Redesigning a minibinder for a YwqK family antitoxin

The target is a toxin-antitoxin system YwqK family antitoxin from Bacillales.

Target sequence: MGGKILSREYVMKNGMIFGENFGYGGDDYDSFIVEYDQDNNEHLFTGIIYDCYENGNLASYYMVKSGIKDGEMVQFYPNGQVKKIKHLDKNTLEGKQKEFYENGVLKLVEYRVLGRLVSFKKYDLQGNVLEEKKESMESDLT

Starting minibinder sequence: RRPRRPLPRFTDDPPLRIEPIEDPGAPPGSARISGSGSPAEKRDAEAAFRALAARAKKLSRPEAFRRLDAFEIRFNIALTDEQQDAHLDFLLAQ

Modelled complex:
């Protein structure tokens, strides 16, 4: 897992800003993220979609492959600090998910397999564990 | 040609919340959608949840769970573990 947070510069250079040029469509159930062309035809989107706060800071980005969220979804606070990192395998949460307080201190770590929550730890601002769920040793690693 | 179905703005605070309606008199897949989202987003979420419920009876529990995850991500809905399990049980019972 890369788990890397893309820089603001990379995202804005290589991604596309959120707007009315995107929608859900692509089949009879509107299942896929599509981009509209000038004739209003739908095309499955592959790439990075991002959004910004009014102050210009990155608010969020996520990765899309053939109209399906696949890769990292990252949310930021208005001050530019990371708020949430989600890892998706074809629209499904997979692996480590992290949340942070506004000052950058880790707030929550979850581990998911095929979308199921397997374990988590929740922390206070001093790094003390407030709550946790431990995974069974045999089920975690096999 | 059907109207465009715009993406919801992906915000940090989930704009929508979902509560399945367990009343036996309610149509299958019925749910109450609340929160700060637009009326159009709420209608879209309701329709998508009904469609999910219709498909779920043909799916294994892991497959249904993956689609519930995709639904939550599409509409920016946050569910606790307990809510996920309850919603999944609801969907599979339809």
């Amino acid at each position: 897992m890369g788990g890397k947070i893309l820089s603001r510069e990379y995202v804005m250079k290589n991604g596309m800003i959120f707007g009315e040029n995107f929608g859900y469509g692509g089949d009879d159930y509107d299942s896929f993220i599509v981009e509209y062309d000038q004739d209003n035809n739908e095309h499955l989107f592959t790439g990075i979609i991002y959004d910004c706060y009014e102050n210009g800071n990155l608010a969020s980005y996520y990765m899309v492959k053939s109209g399906i969220k696949d890769g990292e979804m990252v949310q930021f606070y208005p001050n530019g600090q990371v708020k949430k990192i989600k890892h998706l395998d074809k629209n499904t949460l997979e692996g480590k998910q992290k949340e942070f307080y506004e000052n950058g201190v880790l707030k929550l770590v979850e581990y998911r397999v095929l979308g199921r929550l397997v374990s988590f730890k929740k922390y206070d601002l001093q790094g003390n564990v407030l709550e946790e769920k431990k995974e069974s040793m045999e089920s975690d690693l096999t | 040609r059907r109207p465009r179905r715009p993406l919801p703005r992906f915000t940090d605070d989930p704009p929508l919340r979902i509560e399945p309606i367990e009343d036996p008199g309610a149509p299958p897949g019925s749910a109450r959608i609340s929160g700060s989202g637009s009326p159009a987003e709420k209608r879209d979420a309701e329709a998508a949840f009904r469609a999910l419920a219709a498909r779920a009876k043909k799916l294994s529990r892991p497959e249904a769970f993956r689609r519930l995850d995709a639904f939550e991500i599409r509409f920016n809905i946050a569910l606790t573990d307990e809510q996920q399990d309850a919603h999944l049980d609801f969907l599979l019972a339809q």

All structures and effects on binding described here are computed predictions, not laboratory measurements.

1. Q: What do F10E and I73W do to the starting design? The binder's loop residue Phe10 rests against target Ser60, Met73 and Gln75, while its Ile73, in helix 2, contacts target Lys69, Met73 and Leu88. A: Predicted binding is much stronger, so this variant becomes the reference, the design on which further mutations are made and judged. Glu10 forms a salt bridge with target Lys69, and Trp73 keeps isoleucine's neighbours while hydrogen bonding to the target's Asn91 backbone. Either new polar contact could contribute.

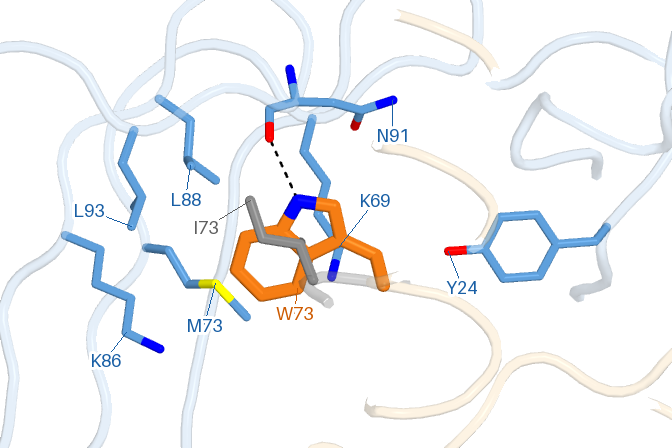
I73W is shown near target Lys69, Met73, Leu88 and Asn91, with the old side chain gray, the new one orange and target residues blue. In every panel, a dashed line is a polar contact in that particular model; only those that persist from model to model count as bonds in the text.

2. Q: How does the binder respond to R55V and D81P? Arg55 in helix 1 touches target Asp28 and Tyr29, and Asp81 in helix 3 pairs with target Arg116. A: It underperforms badly in silico, and the reference stays. No reliable bound arrangement emerges. Proline removes a charge and lacks the backbone hydrogen that helices depend on, so it may disturb helix 3.

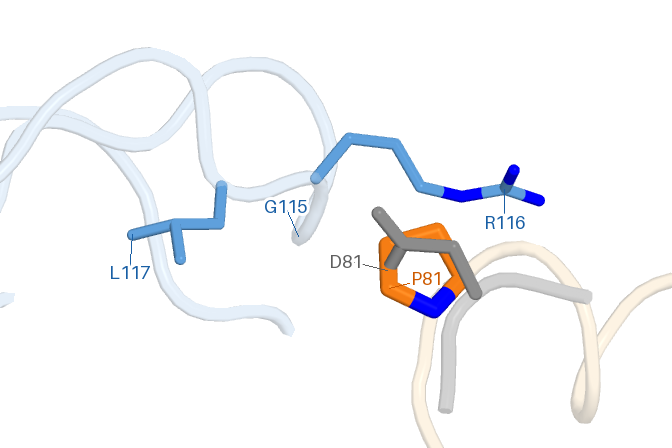
D81P is shown with target Gly115, Arg116 and Leu117.

3. Q: What follows from two charge reversals, D12K and R74D? The binder's loop residue Asp12 forms salt bridges with target Lys83 and Lys84, and its Arg74 in helix 2 lies against target Tyr24. A: Predicted binding is far weaker, and both mutations are dropped. The binder's placement is uncertain, but a lysine facing those target lysines would plausibly turn attraction into repulsion.

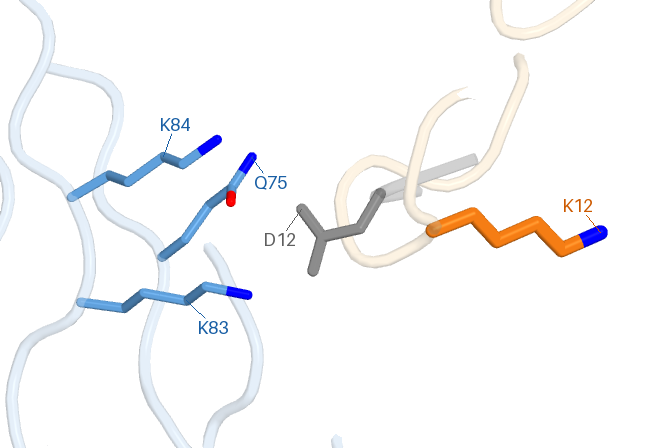
D12K appears with target Gln75, Lys83 and Lys84.

4. Q: What about the chemically conservative R2K and L7F, both in the binder's N-terminal loop? Arg2 pairs with target Asp30 and Glu42, and Leu7 nestles among target Phe18, Phe22, Gly23, Tyr24 and Ile33. A: By the score, the variant is far inferior to the reference. On the target, Lys2 keeps Glu42 but loses Asp30, while Phe7 additionally reaches Ile49 and Tyr62. More contact need not mean a better fit: the rigid ring may suit this patch less well than leucine.

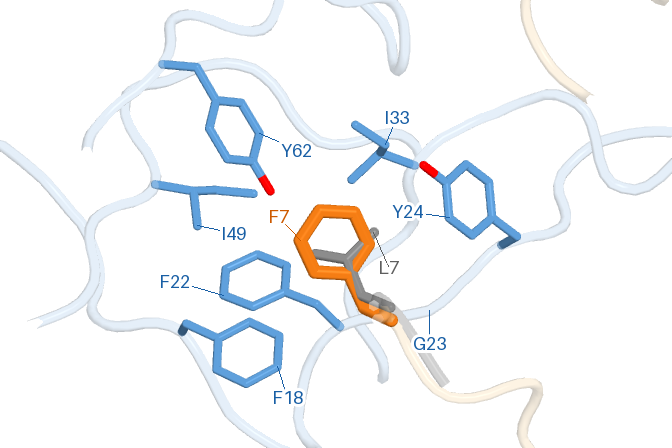
L7F is drawn among target Phe18, Phe22, Tyr24, Ile33, Ile49 and Tyr62.

5. Q: How do R2N, R4V, L52K and A70L fare together? Arg2 pairs with target Asp30 and Glu42, and Arg4 contacts target Glu20, Tyr36 and Asn40. In the binder's helices, Leu52 touches target Tyr29 and Ala70 touches target Ser31. A: The combination falls far short of the reference in silico. With no dependable complex to inspect, the cause is unclear, though the loop loses positive charge beside an acidic surface.

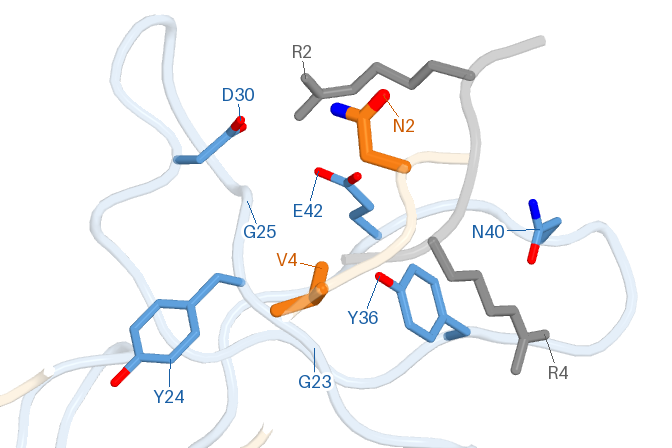
R4V and R2N are shown with target Asp30, Tyr36, Asn40 and Glu42.

6. Q: What happens with R4S and R9Q in the loop? Arg4 leans on target Tyr36 and hydrogen bonds to the target's Asn40 and Glu20 backbone. Arg9 lies against target Phe18 and pairs with target Asp51. A: Predicted binding weakens sharply, leaving the reference unchanged. The binder cannot be placed with confidence, but neutral glutamine cannot preserve the Asp51 salt bridge, which may be part of the cost.

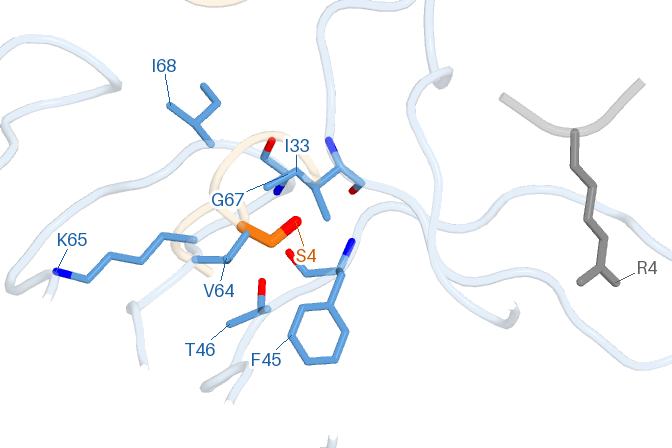
R4S is drawn with target Ile33, Phe45, Thr46, Val64 and Ile68.

7. Q: What is the effect of L7M and R9F? Leu7 occupies the hydrophobic patch around target Phe22, and Arg9 contacts target Phe18 and Asp51. A: This pair is far inferior by the score and is discarded. The binder shifts, and neither new residue holds a consistent contact. Hydrophobicity alone seems insufficient here, where branched shape and charge pairing may both matter.

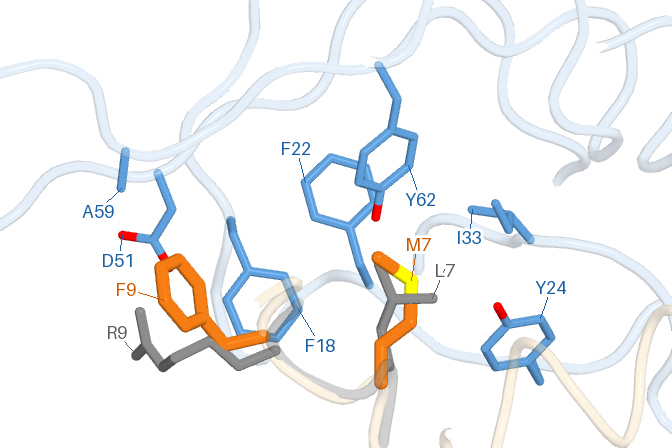
L7M and R9F appear with target Phe18, Phe22, Tyr24, Ile33 and Asp51.

8. Q: Where do E10R, R55E, F65W and R66K lead? Glu10 contacts target Tyr62, Lys69 and Met73, and Arg55 contacts target Asp28 and Tyr29. In the binder's helix 2, Phe65 touches target Thr92 and Arg66 hydrogen bonds to the target's Lys90 backbone. A: The variant heavily underperforms the reference in silico. Its bound position is unresolved, but both reversals could bring like charges together: Arg10 near target Lys69, and Glu55 near target Asp28.

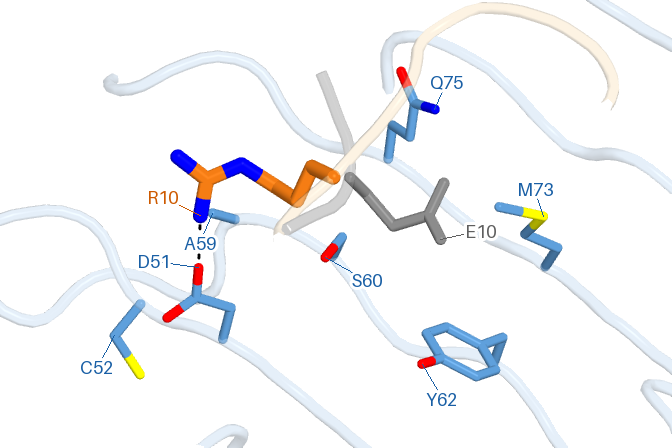
E10R is shown with target Asp51, Ser60, Tyr62, Met73 and Gln75.

9. Q: What do L7P and A70R change? Leu7 sits among the target's aromatic rings, and the small Ala70 rests against target Ser31. A: Predicted binding is much weaker than for the reference, and no trustworthy complex emerges. Proline may bend the loop away from its patch, or arginine may be too bulky for alanine's place.

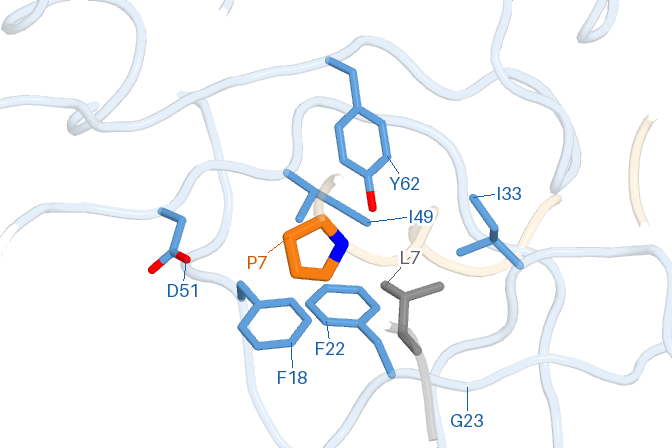
L7P is drawn with target Phe18, Phe22, Gly23 and Ile33.

10. Q: How does E10R behave alongside R66Y? Glu10 pairs with target Lys69, and Arg66 bonds to the backbone of target Lys90 despite their like charges. A: The result is far inferior by the score, so the reference holds. The new contacts are uncertain. Both variants carrying Arg10 fare poorly, consistent with repulsion from target Lys69, although neither isolates that mutation.

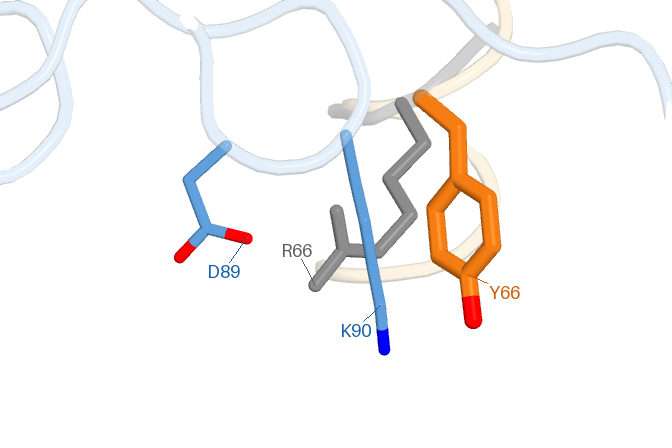
R66Y appears with target Asp89 and Lys90.

11. Q: What comes of P8V, E10F, P39D and D69N? Pro8 touches target Tyr24, and Glu10 contacts target Tyr62, Lys69 and Met73. Pro39 in helix 1 has no lasting target contact, while Asp69 in helix 2 hydrogen bonds to target Thr92. A: The variant outperforms the reference in silico and replaces it, carrying all four mutations forward. Val8 only grazes target Phe18, Asp39 stays unengaged, and the restored Phe10 meets target Met73 and Gln75. Asn69 keeps the hydrogen bond and settles against target Asn91 and Thr92, perhaps because a neutral amide is easier to bury than a charge.

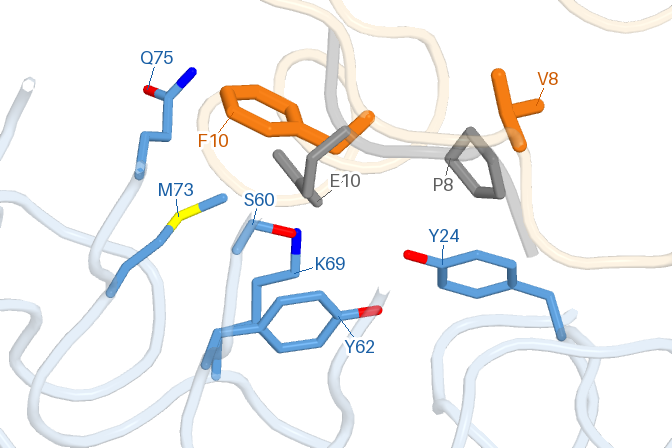
E10F and P8V are shown with target Tyr24, Tyr62, Lys69, Met73 and Gln75.

12. Q: How do R5Q and A70P compare with the reference? Arg5 in the loop pairs with target Asp30 and uses its backbone to bond to target Tyr24 and Tyr36. Ala70 now touches target Asn91. A: Predicted binding is far weaker, and neither is kept. Gln5 preserves the backbone bonds but loses the salt bridge, and Pro70 meets target Ser31. The missing charge or a proline-strained helix 2 could be responsible.

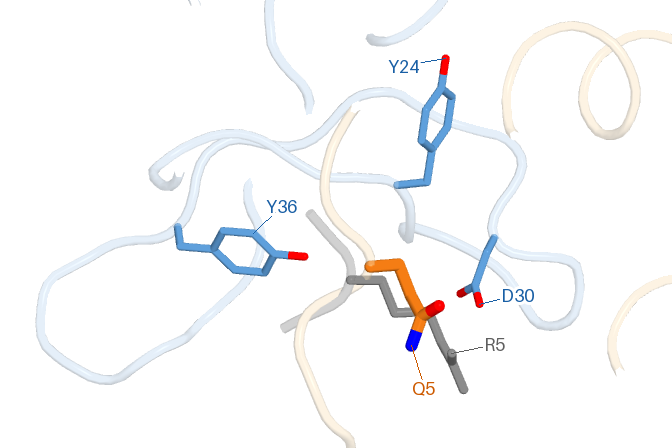
R5Q is drawn with target Tyr24, Asp30 and Tyr36.

13. Q: What if two arginines turn acidic through R2E and R55E? Arg2 forms salt bridges with target Asp30 and Glu42, and Arg55 pairs with target Asp27 while touching target Tyr29. A: By the score, the variant is inferior to the reference. Glu2 disengages, and Glu55 retains only the tyrosine contact. This acidic side of the target probably disfavors more negative charge.

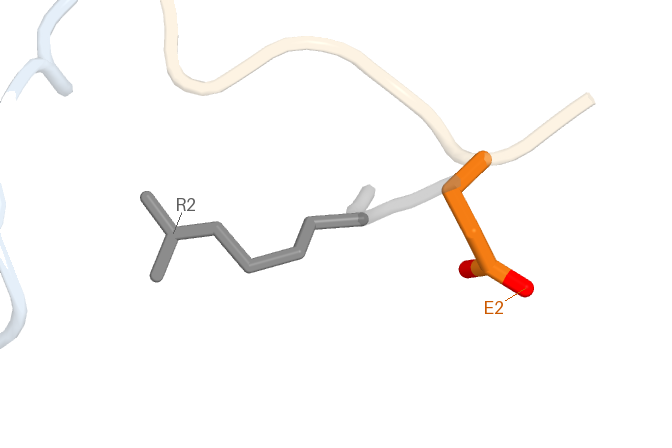
R2E is shown with no target residue near enough to be drawn.

14. Q: What difference do R4M and R55Q make? Arg4 contacts target Glu20, Tyr36 and Asn40, and Arg55 contacts target Asp27 and Tyr29. A: Predicted binding is essentially unchanged, and the reference stays. Met4 still lies against target Tyr36, while Gln55 keeps target Tyr29 and hydrogen bonds to target Ser31. Neither charge appears essential when the replacements supply such contacts.

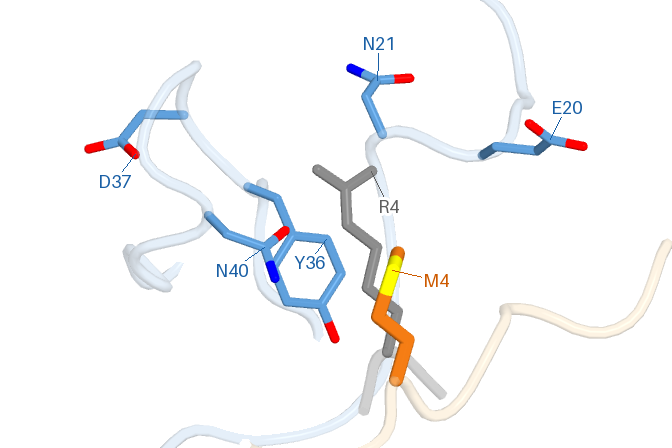
R4M appears with target Glu20, Tyr36 and Asn40.

15. Q: How does the set P6R, R55V, N69H and A70Q perform? Pro6 in the loop brushes target Phe22 and Gly23, and Arg55 contacts target Asp27 and Tyr29. Asn69 and Ala70 both touch target Asn91, with Asn69 also bonding to target Thr92. A: It underperforms by a wide margin in silico and is set aside. Arg6 gains a salt bridge to target Glu20 and Gln70 keeps alanine's partner, but Val55 scarcely reaches target Tyr29 and His69 moves to target Gly115. The binder's Arg2 also loses its salt bridges, so scattered losses may outweigh the gain.

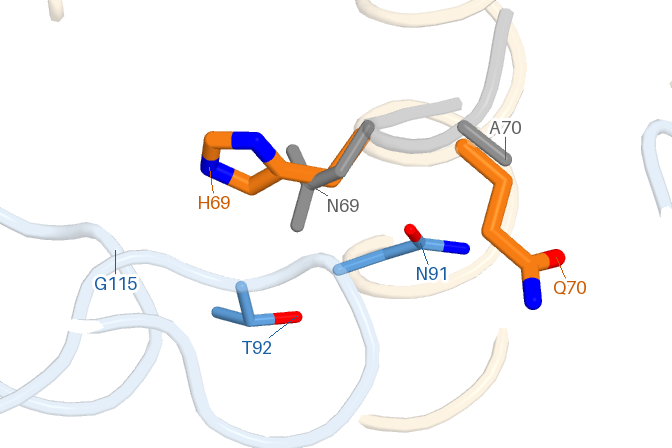
N69H and A70Q are shown with target Asn91, Thr92 and Gly115.

16. Q: What results from R2T, R55L, F65W and R66K? Arg2 pairs with target Asp30 and Glu42, Arg55 with target Asp27, and Arg66 with target Asp89, while Phe65 touches target Gly115. A: Predicted binding is weaker, so the reference remains. Those salt bridges all disappear, a plausible cause, and Lys66 finds no stable partner. Leu55 still touches target Tyr29, and Trp65 meets target Thr92, which the binder's Asn69 no longer holds.

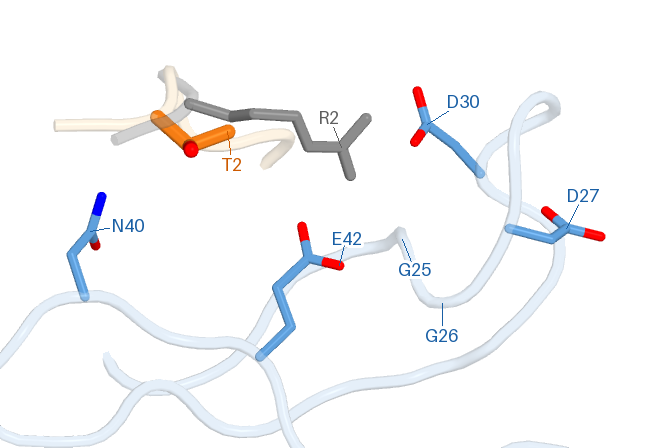
R2T is drawn with target Asp27, Asp30, Asn40 and Glu42.

17. Q: What happens with R55H and W73I? Arg55 contacts target Asp27 and Tyr29, and Trp73 spreads across target Lys69, Met73, Lys86, Leu88 and Asn91. A: The variant is superior by the score and becomes the reference. His55 lies against target Tyr29, the restored Ile73 meets target Leu88 and Leu93, and the binder's Arg5 gains bonds to the target backbone at Gly25 and Gly26. Histidine's ring may suit the tyrosine. Since tryptophan arrives and leaves in successful pairs, its own effect remains unresolved.

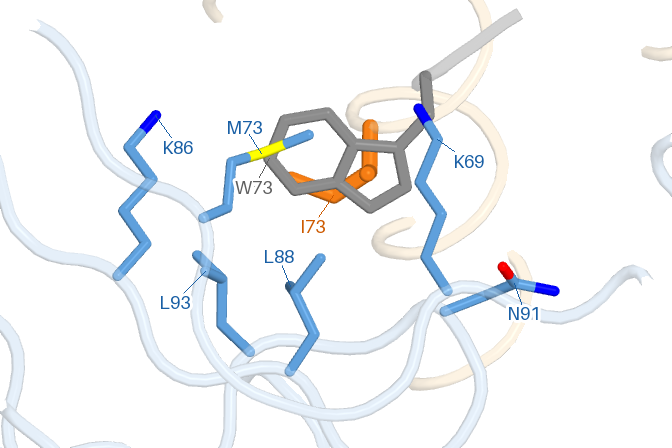
W73I appears with target Lys69, Met73, Lys86, Leu88, Asn91 and Leu93.

18. Q: How do L7A, L52Q, F65Y and R66H play out? Leu7 fills its hydrophobic patch, and Leu52 grazes target Tyr29. Phe65 touches target Gly115 and Arg116, while Arg66 now contacts target Thr92 and Leu114. A: Predicted binding is much weaker than for the reference. Ala7 no longer reaches target Gly23 or Ile33, Gln52 is unengaged, Tyr65 keeps only target Arg116, and His66 just skims target Thr92. An underfilled patch is one likely contributor.

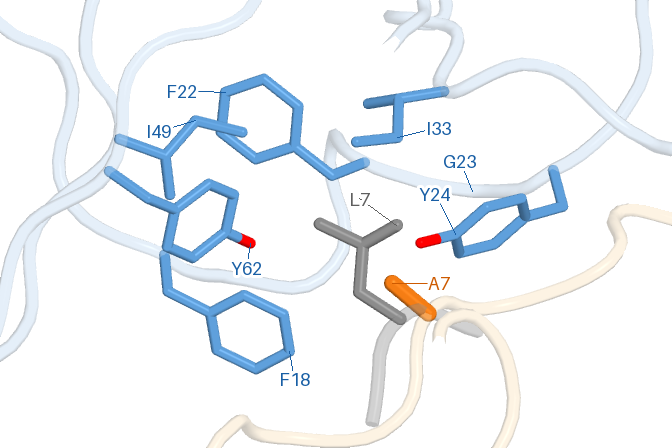
L7A is shown among target Phe18, Phe22, Gly23, Tyr24 and Ile33.

19. Q: What do R66E and I73Q do in helix 2? Arg66 hydrogen bonds to target Thr92 and touches target Leu114, and Ile73 rests against target Leu88 and Leu93. A: The pair greatly underperforms in silico and is not kept. Glu66 moves to target Ile68, Lys90 and Asn91, while Gln73 hydrogen bonds to target Lys69. The new polar contacts apparently fail to repay the lost packing against the target's leucines.

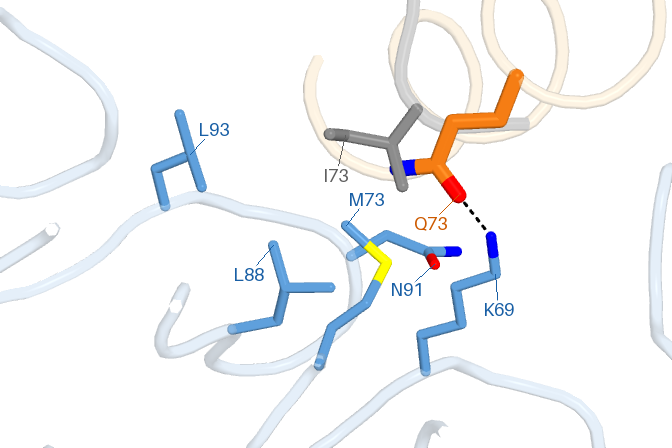
I73Q is drawn with target Lys69, Met73, Leu88, Asn91 and Leu93.

The best design overall is the reference from round 17, with much stronger predicted binding than the starting design. It carries P8V, P39D, R55H and D69N, while positions 10 and 73 are back to their original residues.

Final sequence: RRPRRPLVRFTDDPPLRIEPIEDPGAPPGSARISGSGSDAEKRDAEAAFRALAAHAKKLSRPEAFRRLNAFEIRFNIALTDEQQDAHLDFLLAQ

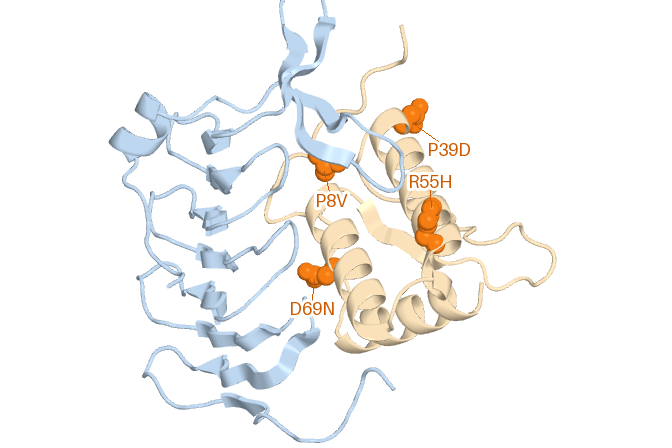
The final complex shows the target in pale blue and the binder in pale orange, with side chains that differ from the start as orange spheres.

Every round combines mutations, so what this target wants at any one position is an inference. The predictions favor an N-terminal binder loop that alternates hydrophobic anchors with matched charges. Leu7 fills the patch formed by target Phe18, Phe22, Tyr24 and Ile33, and every variant replacing it fares far worse. Arg2, Arg5 and Arg9 meet target Glu42, Asp28 and Asp51 respectively, while Asp12 answers target Lys83 and Lys84. There is some latitude at binder position 4, where arginine or methionine can lie against target Tyr36, and at position 10, which accepts phenylalanine or glutamate.

On the binder's helices, the predictions favor histidine at 55 against target Tyr29, phenylalanine at 65 beside target Gly115, and arginine at 66 with asparagine at 69 around target Thr92. They also favor a small alanine at 70 and a hydrophobic residue at 73 against target Leu88. They disfavor resizing Leu7, reversing the loop's paired charges, placing arginine at 10 or glutamine at 73, and introducing proline into the helices that touch the target.